A phenylalanine juts from a helix of the archaeal Holliday junction resolvase Hjc, with a lysine and several glutamates on the surrounding surface. This patch was the site for a designed nanobody.

Target sequence: MATNRKIGNSFETEFCELLFQHGFWCHNMAQNAAGQPADVIAVKGKTAYLIDCKVCSNNRFPLSRVEENQHFAMETWKACGNGEGWFALKVEDEIIMIPHFSMVALSYEKSALNLTDIREYGTPLERWLKKC

Starting nanobody: EVQLVESGGGVVQPGGSLRLSCVASRIIATNGMFAWYRQTPGNQRDWLATINYWMQDLYADSVKGRFTVSRDNAKNTVYLQMNSLRPEDTALYYCRDQYFDYWGQGTLVTVSS

In silico complex, binder last:
């Protein structure tokens, strides 16, 4: 029996299923109250990952879609001794991982990432998973 | 107030290398995101590279593979190693604290035969 919160495949659900297939423990926080700082906590081995999922319409990601609470949460995550926060971007048929550092640095230089930027500054999920 | 002072510019032949330095007058430790830019006459400043406190770096496509940014937190210094220089790299090079928006006065790099 599906609830309203699970009607259809959300990107966050798809992403968590992919990570689970690659040996991660994952929790999809996107099913919680609004205003949460990220969509997914994922763990593999001794490493935890804080990940926000974004669907990119029109092969474009406006950098304003990285919200202030997400910046704060990912900076705090890193300051507490964890690695980067990550953004999982669904663009066309790809999932591309961009670290929070790159989003911040690029936000001083451009208002949005086009597809070339996303591929240049990001890492395809398949390659990202091999580093985990 | 933080002052940023660039140095290391000069004249070099094509294919040569230079290392630029940017010294900050005091520590802007954990929030420091430092970047290098360059400017030719009549044009806007072009972003080249950024480095953060944890030594993560990001590069503009035009310089990726040729330029390397680094930093020494103990010396409050950011570096730009420029290899395989081309005449189009001739510019005034600036250091910037991206978070606080402080700029240096620049150091001139001239690449000519």
């Amino acid at each position: 029996m599906a609830t309203n919160r699970k009607i259809g495949n959300s990107f966050e659900t798809e992403f968590c299923e992919l990570l689970f297939q690659h040996g991660f423990w994952c929790h999809n926080m996107a099913q919680n109250a609004a205003g949460q700082p990220a969509d997914v906590i994922a763990v593999k081995g001794k490493t935890a990952y804080l990940i926000d999922c974004k669907v990119c319409s029109n092969n474009r990601f406006p950098l304003s879609r990285v919200e202030e609470n997400q910046h704060f949460a990912m900076e705090t995550w890193k300051a507490c001794g964890n690695g980067e926060g990550w953004f999982a971007l669904k663009v066309e048929d790809e999932i591309i991982m961009i670290p929070h550092f790159s989003m911040v640095a690029l936000s001083y230089e451009k208002s949005a990432l086009n597809l070339t930027d996303i591929r240049e500054y990001g890492t395809p999920l398949e390659r990202w998973l091999k580093k985990c | 107030e933080v002052q940023l002072v660039e140095s290391g510019g000069g004249v070099v032949q094509p294919g040569g290398s230079l290392r630029l330095s940017c010294v900050a007058s005091r520590i802007i430790a954990t929030n420091g995101m430092f970047a290098w830019y360059r400017q030719t006459p009549g044009n806007q400043r072009d972003w080249l590279a950024t480095i953060n406190y944890w030594m993560q770096d990001l590069y503009a496509d035009s310089v990726k593979g040729r330029f390397t940014v680094s930093r020494d937190n103990a010396k409050n210094t950011v570096y730009l190693q420029m290899n395989s220089l081309r005449p189009e790299d001739t510019a005034l090079y600036y250091c910037r604290d991206q978070y606080f928006d402080y700029w240096g006065q620049g150091t001139l790099v001239t690449v000519s035969s």

Every structure and binding outcome here came from prediction, with no experiment behind it. Numbering runs sequentially along each chain, not by an antibody scheme.

In the starting model, that phenylalanine, the target's Phe101, lay against the binder's Met33 in CDR1 and Thr50, Asn52, Gln56 and Leu58 in CDR2. Nearby, the target's Glu109 met the binder's framework residues Tyr37 and Trp47, along with Arg96 and Gln98 in CDR3.

The first mutant changed Trp54 to Asp in CDR2, where the tryptophan had rested against the target's Lys78. With this edit, predicted binding came out stronger than for the starting design. Asp54 formed a salt bridge with that lysine, suggesting that an opposite charge suited it better than a bulky ring. The edit was kept.

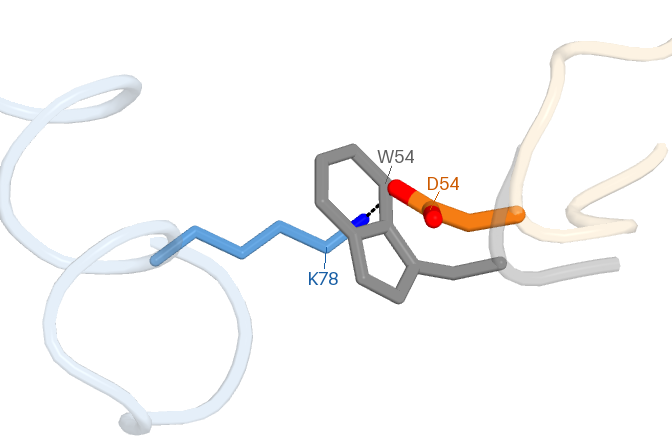
Trp54 to Asp beside the target's Lys78, with the old side chain in gray, the new one in orange and the target in blue. The close-ups each come from a single predicted structure, whose polar contacts are dashed; some don't hold up in repeat predictions, and the text doesn't count them.

Next came Asp54 to Phe, Gln56 to Leu and Asp57 to Gly, all in CDR2. Asp54 had paired with the target's Lys78, Gln56 had hydrogen-bonded to its Lys78 and Glu84, and Asp57 had grazed its Phe101. Once these edits were made, the binder was expected to grip far more loosely than the best design so far. No reliable bound arrangement emerged, perhaps because charged target residues had lost their polar partners.

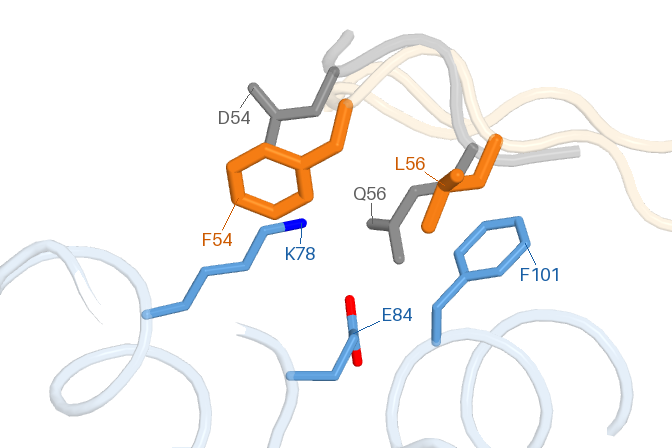
Gln56 to Leu and Asp54 to Phe, overlaid on the earlier pose near the target's Lys78, Glu84 and Phe101.

Another mutant paired Asn31 to Leu, at a CDR1 position without steady target contact, with Gln56 to Asn, shortening the side chain that reached the target's Lys78 and Glu84. Introduced into the best design so far, the pair produced a large loss in predicted binding. The binder could not be placed with confidence, and neither edit could be blamed individually.

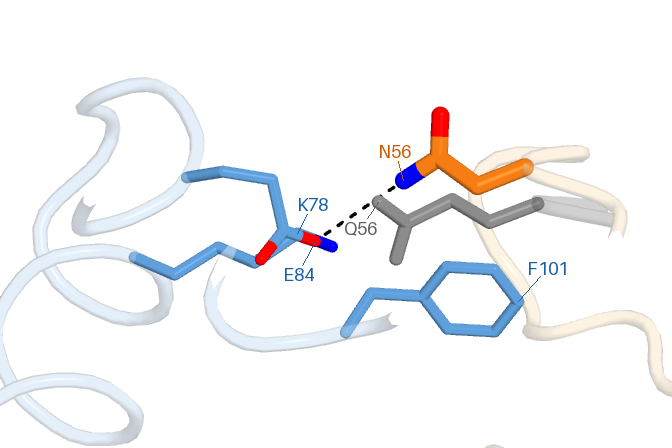
Gln56 to Asn beside the target's Lys78, Glu84 and Phe101.

Ile28 to Gly and Met33 to Leu in CDR1 came with Asn52 to Asp. Ile28 had no lasting contact, Met33 touched the target's Phe101, Val104 and Ala105, and Asn52 leaned on the same phenylalanine. With these edits, computed binding came out about equal to the best design so far, and they were dropped. Leu33 touched the target's Phe101 and Tyr108. Asp52 gained a salt bridge to the target's Lys78 but sat near its negative Glu84, while Gln56 lost its hydrogen bond to the lysine. Gains and losses may have cancelled.

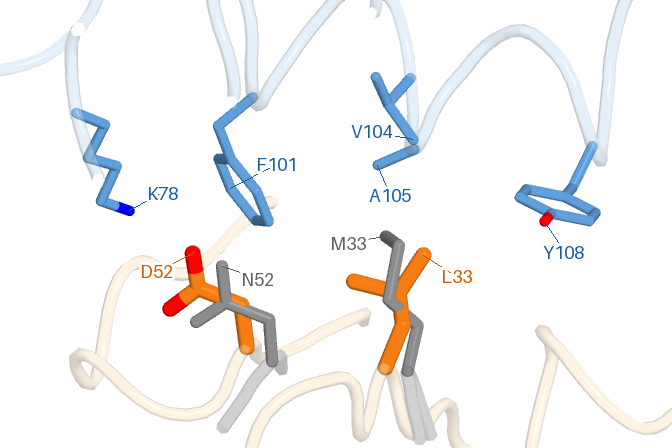
Met33 to Leu and Asn52 to Asp among the target's Lys78, Phe101, Val104, Ala105 and Tyr108.

Asp54 to Gln and Gln56 to Arg replaced the side chains bonded to the target's Lys78. Once they were made, the modelled grip was far looser than that of the best design so far, with no dependable pose. Removing a negative charge and adding a positive one beside a lysine was a plausible cause.

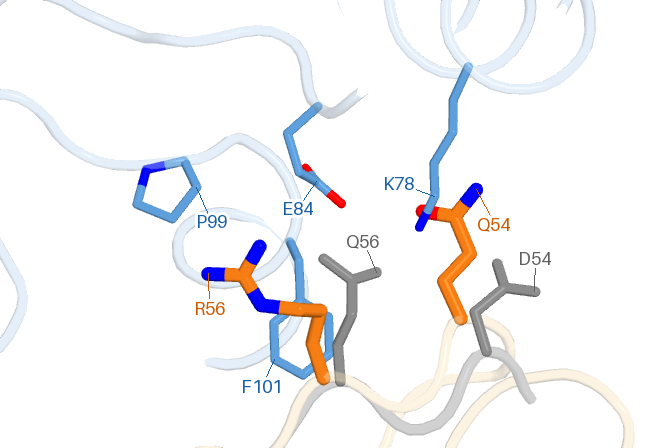
Gln56 to Arg and Asp54 to Gln, overlaid on the earlier pose near the target's Lys78, Glu84 and Phe101.

Asn52 to Asp was then tried alone, putting a charge where a neutral amide had touched the target's Phe101. In the best design so far, it produced a large predicted loss and left the binder's placement uncertain. Repulsion from the target's Glu84 may have contributed, but the same edit had been tolerated alongside CDR1 changes, so its cost seemed to depend on context.

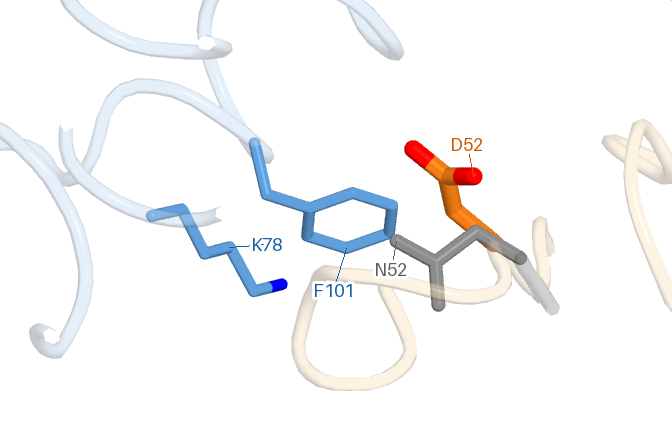
Asn52 to Asp, overlaid on the earlier pose beside the target's Lys78 and Phe101.

The next mutant combined Asn52 to Trp, Asp57 to Glu and Gln98 to Tyr. The first two positions bordered the target's Phe101, while Gln98 lay against its Tyr108 and hydrogen-bonded to its Glu109. With these edits, predicted binding came out far weaker than for the best design so far. No convincing complex formed, possibly because large rings crowded spaces that had held smaller amides.

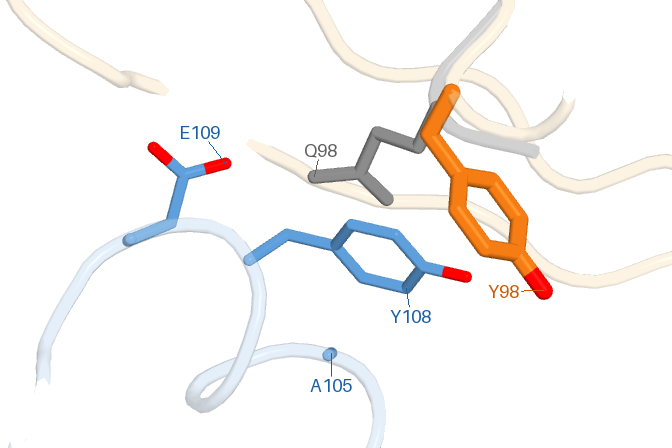
Gln98 to Tyr, overlaid on the earlier pose near the target's Ala105, Tyr108 and Glu109.

Asp54 to Glu, Leu58 to Ile and Arg96 to Leu followed. Asp54 and Arg96 had formed salt bridges with the target's Lys78 and Glu109, respectively, and Leu58 had nestled among its Phe101, Ser102, Leu106 and Tyr121. Once edited, the binder was predicted to hold far more loosely than the best design so far, without a trustworthy pose. Losing the arginine's charge could have mattered, as could either change of shape.

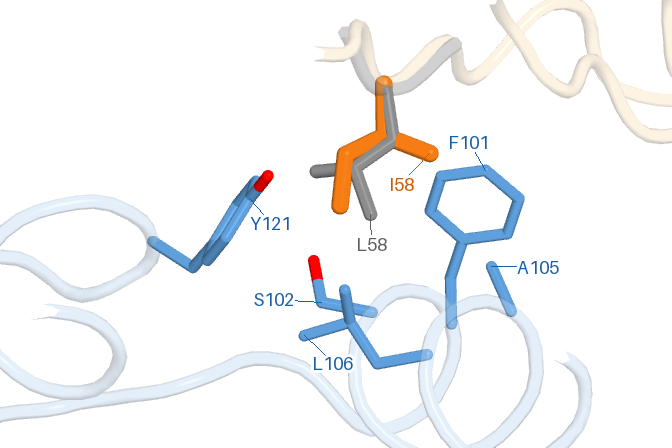
Leu58 to Ile among the target's Phe101, Ser102, Leu106 and Tyr121.

Thr50 to Arg, Asn52 to Asp and Arg96 to Asn altered residues that met the target's Ala105, Phe101 and Glu109, respectively. Introduced into the best design so far, they produced a steep loss in computed binding. The pose was unresolved. Arginine may have been too large for the threonine's place, and asparagine could not replace the salt bridge at position 96.

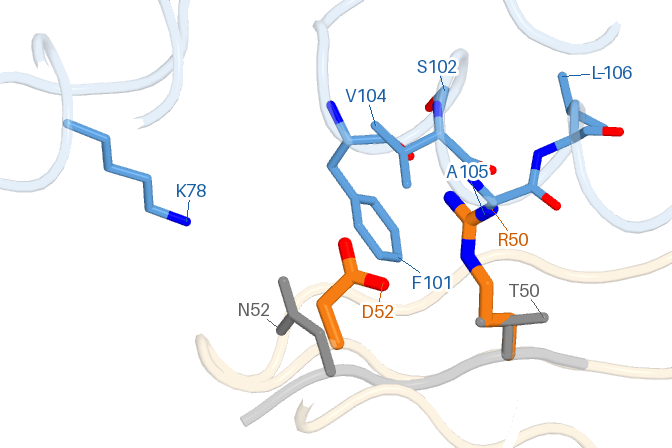
Thr50 to Arg and Asn52 to Asp, overlaid on the earlier pose near the target's Lys78, Phe101 and Ala105.

Gln56 to Ala and Leu58 to Phe shrank one neighbor of the target's Phe101 and enlarged another. With this pair, modelled binding came out far weaker than for the best design so far. There was no reliable fit to inspect, but alanine could not make the glutamine's hydrogen bonds, and the new ring may have overfilled the leucine's niche.

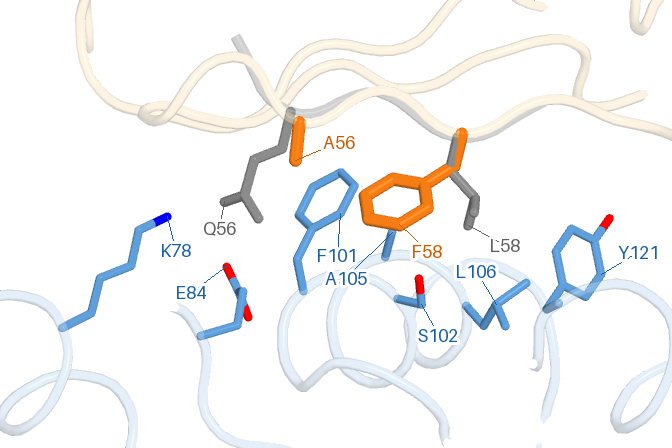
Leu58 to Phe and Gln56 to Ala, overlaid on the earlier pose near the target's Lys78, Glu84, Phe101, Leu106 and Tyr121.

Gly32 to Glu, Gln56 to Asn and Tyr99 to Arg changed one residue in each CDR. Gly32 had no steady contact, Gln56 bonded to the target's Lys78 and Glu84, and Tyr99 brushed its Tyr108. Once these edits were made, the binder was expected to grip more tightly than the best design so far, and all three were kept. Asn56 touched the target's Phe101 without the old hydrogen bonds, Glu32 found no regular partner, and Arg99 only brushed the same tyrosine. These contacts did not explain the gain, though glutamine was evidently not essential at position 56.

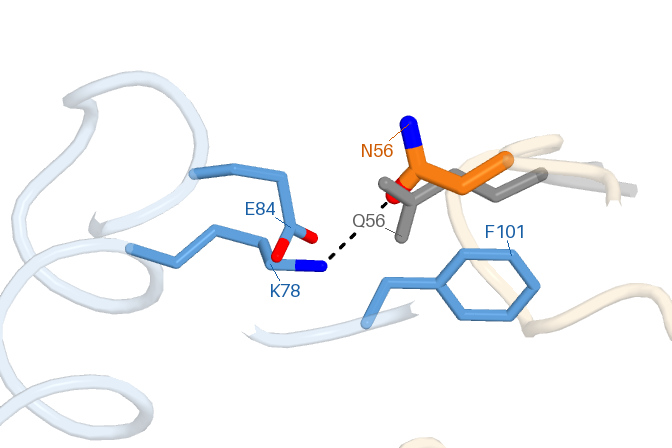
Gln56 to Asn with the target's Lys78, Glu84 and Phe101.

Leu58 to Lys changed only the side chain lying among the target's Phe101, Ser102, Leu106 and Tyr121. Introduced into the best design so far, it produced a large loss in predicted binding, and no credible pose remained. Burying a charge in this mostly oily niche was probably costly. Together with the isoleucine and phenylalanine mutants, this hinted that leucine's shape mattered too.

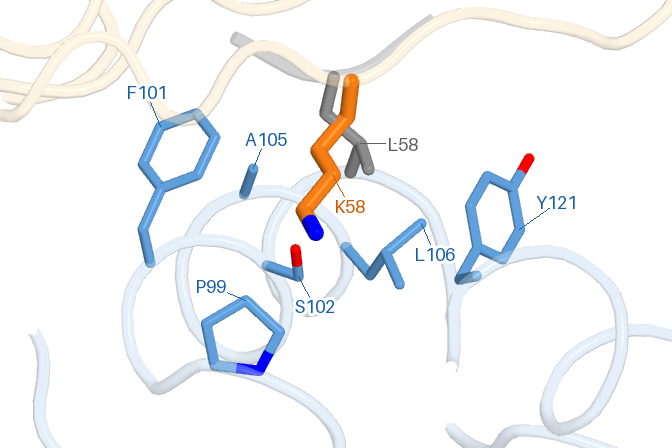
Leu58 to Lys, overlaid on the earlier pose among the target's Phe101, Ser102, Leu106 and Tyr121.

Met33 to Ala and Asn52 to Trp both replaced neighbors of the target's Phe101, with the methionine also covering its Val104 and Ala105. With these edits, computed binding came out far weaker than for the best design so far. The binder found no clear placement, perhaps because alanine left a gap or tryptophan lacked room.

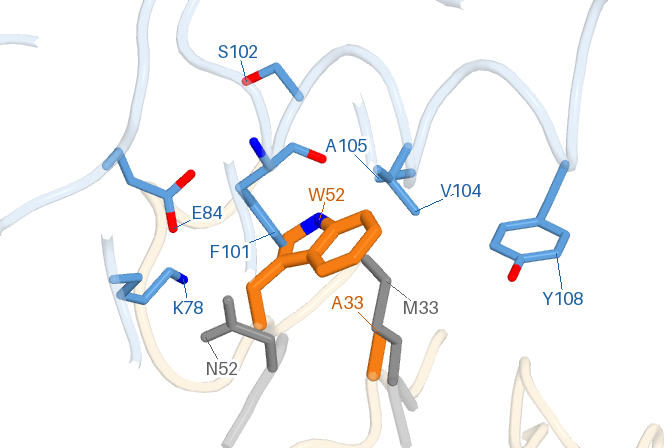
Met33 to Ala and Asn52 to Trp, overlaid on the earlier pose near the target's Lys78, Phe101, Val104 and Ala105.

Asn52 to Asp returned with Asp57 to Thr. Asn52 had pressed against the target's Phe101, which Asp57 only skimmed. Once both edits were made, the predicted grip was tighter than that of the best design so far, and both were carried forward. Thr57 still skimmed the ring, while Asp52 stayed against it and formed a salt bridge with the target's Lys78, despite its nearby Glu84. Removing one acid from the loop may have made another easier to accept, although the binder had also changed at positions 32, 56 and 99 since Asp52 was tried alone.

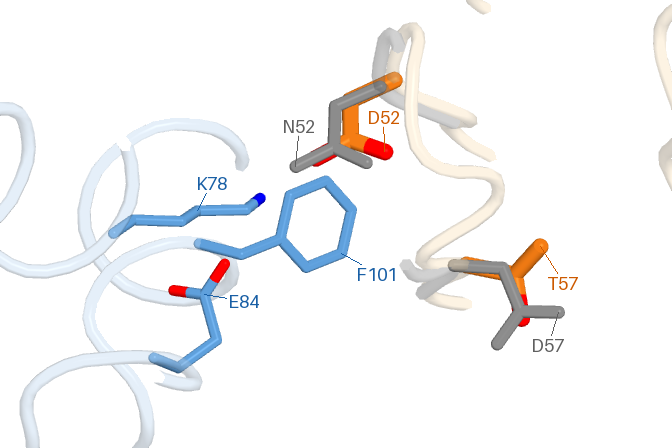
Asn52 to Asp and Asp57 to Thr near the target's Lys78, Glu84 and Phe101.

Met33 to Leu was next tried by itself, opposite the target's Phe101, Val104 and Ala105. Introduced into the best design so far, it produced essentially no net change in modelled binding, so methionine stayed. Leucine missed the valine but kept the other contacts, which apparently sufficed.

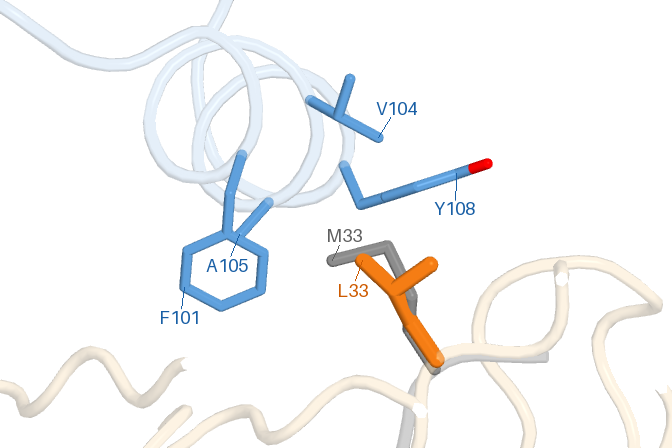
Met33 to Leu beside the target's Phe101, Val104, Ala105 and Tyr108.

Ile28 to Gly, Ala29 to Tyr and Phe34 to Ile changed CDR1 residues that had no consistent contact with the target. With these edits, predicted binding came out stronger than for the best design so far, and all were retained. The new residues made no steady contact either, but the binder's Trp47 regained a contact with the target's Leu106 seen in the starting model. A shift in how the binder sat was possible, though the cause remained unclear.

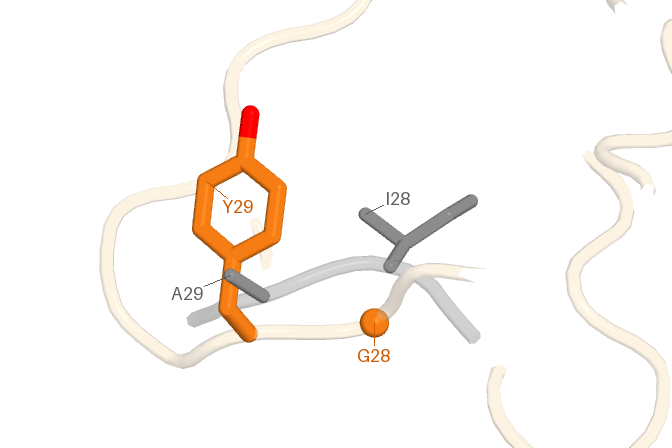
Ile28 to Gly and Ala29 to Tyr, with no target residue close enough to draw.

Asp52 to Thr, Asp54 to Gly and Tyr59 to Val came together in CDR2. Both aspartates had paired with the target's Lys78, and Tyr59 had lightly touched its Tyr121. Once these edits were made, the binder was expected to grip far more loosely than the best design so far. No dependable pose emerged. Losing the salt bridges was a likely reason, though no edit was isolated.

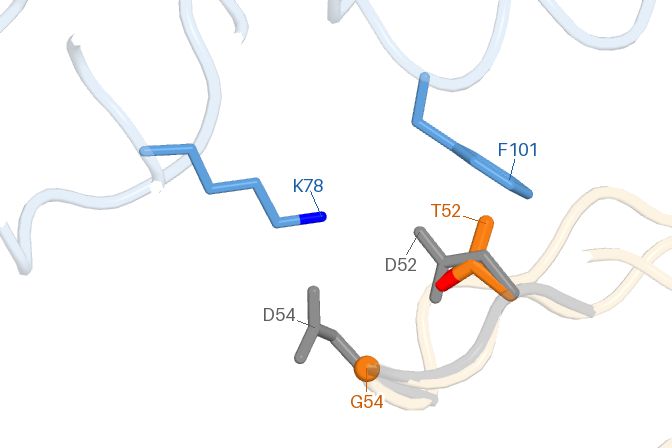
Asp52 to Thr and Asp54 to Gly, overlaid on the earlier pose near the target's Lys78 and Phe101.

Tyr53 to Leu in CDR2 and Phe100 to Lys in CDR3 replaced rings that lacked lasting target contacts. Introduced into the best design so far, they produced no appreciable change in predicted binding and were not kept. The binder's Asn56 now lay against the target's Glu84, but neither new residue steadily engaged the target, which may explain the even result.

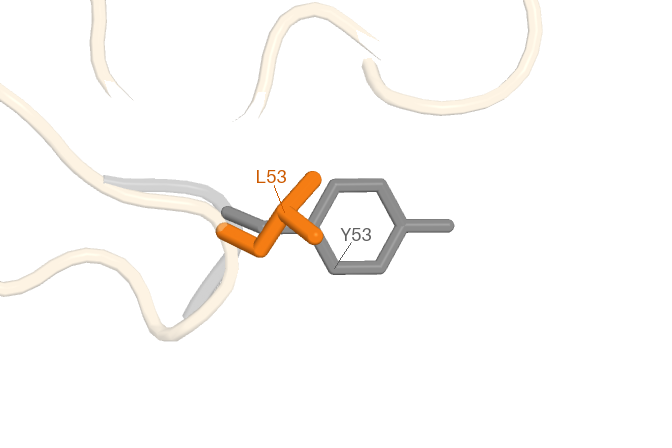
Tyr53 to Leu, with no target residue close enough to draw.

The best design overall was therefore the one completed by Ile28 to Gly, Ala29 to Tyr and Phe34 to Ile. It also carried Gly32 to Glu, Asn52 to Asp, Trp54 to Asp, Gln56 to Asn, Asp57 to Thr and Tyr99 to Arg. Its interface was confidently modelled, and its predicted binding was far stronger than at the start.

Final sequence: EVQLVESGGGVVQPGGSLRLSCVASRIGYTNEMIAWYRQTPGNQRDWLATIDYDMNTLYADSVKGRFTVSRDNAKNTVYLQMNSLRPEDTALYYCRDQRFDYWGQGTLVTVSS

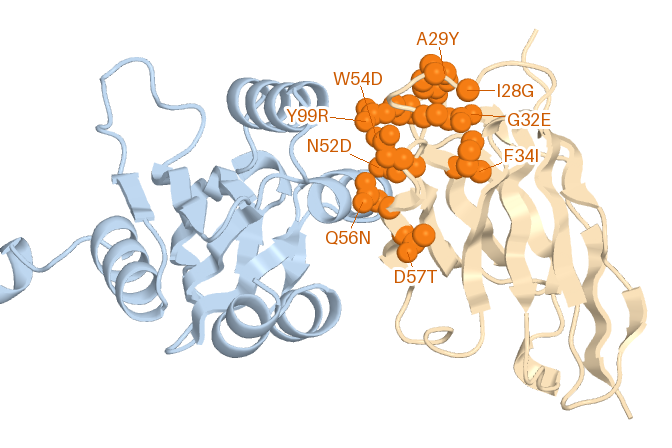
The final complex, with the target in pale blue, the binder in pale orange and side chains that differ from the start as orange spheres.

The predictions favored a snug hydrophobic cover for the target's Phe101 and its helix: methionine or leucine at binder position 33, leucine at 58, and the compact Thr50 alongside. Beside the target's Lys78, they favored aspartate at binder position 54, the only gain traced to a single edit. Aspartate at 52 joined it in the best design but was tolerated only in some backgrounds. An amide suited position 56, where the final asparagine hydrogen-bonded to the target's Glu84. The target's Glu109 kept its salt bridge with the binder's Arg96 and hydrogen bonds with Tyr37 and Gln98, with Trp47 lying against it, although none of these binder positions was tested alone.

The clearest thing to avoid was lysine at binder position 58. On the weaker evidence of combined edits, the predictions also disfavored very bulky side chains at 50 or 52, alanine at 33, the loss of Arg96, and leaving the target's Lys78 without an acidic partner.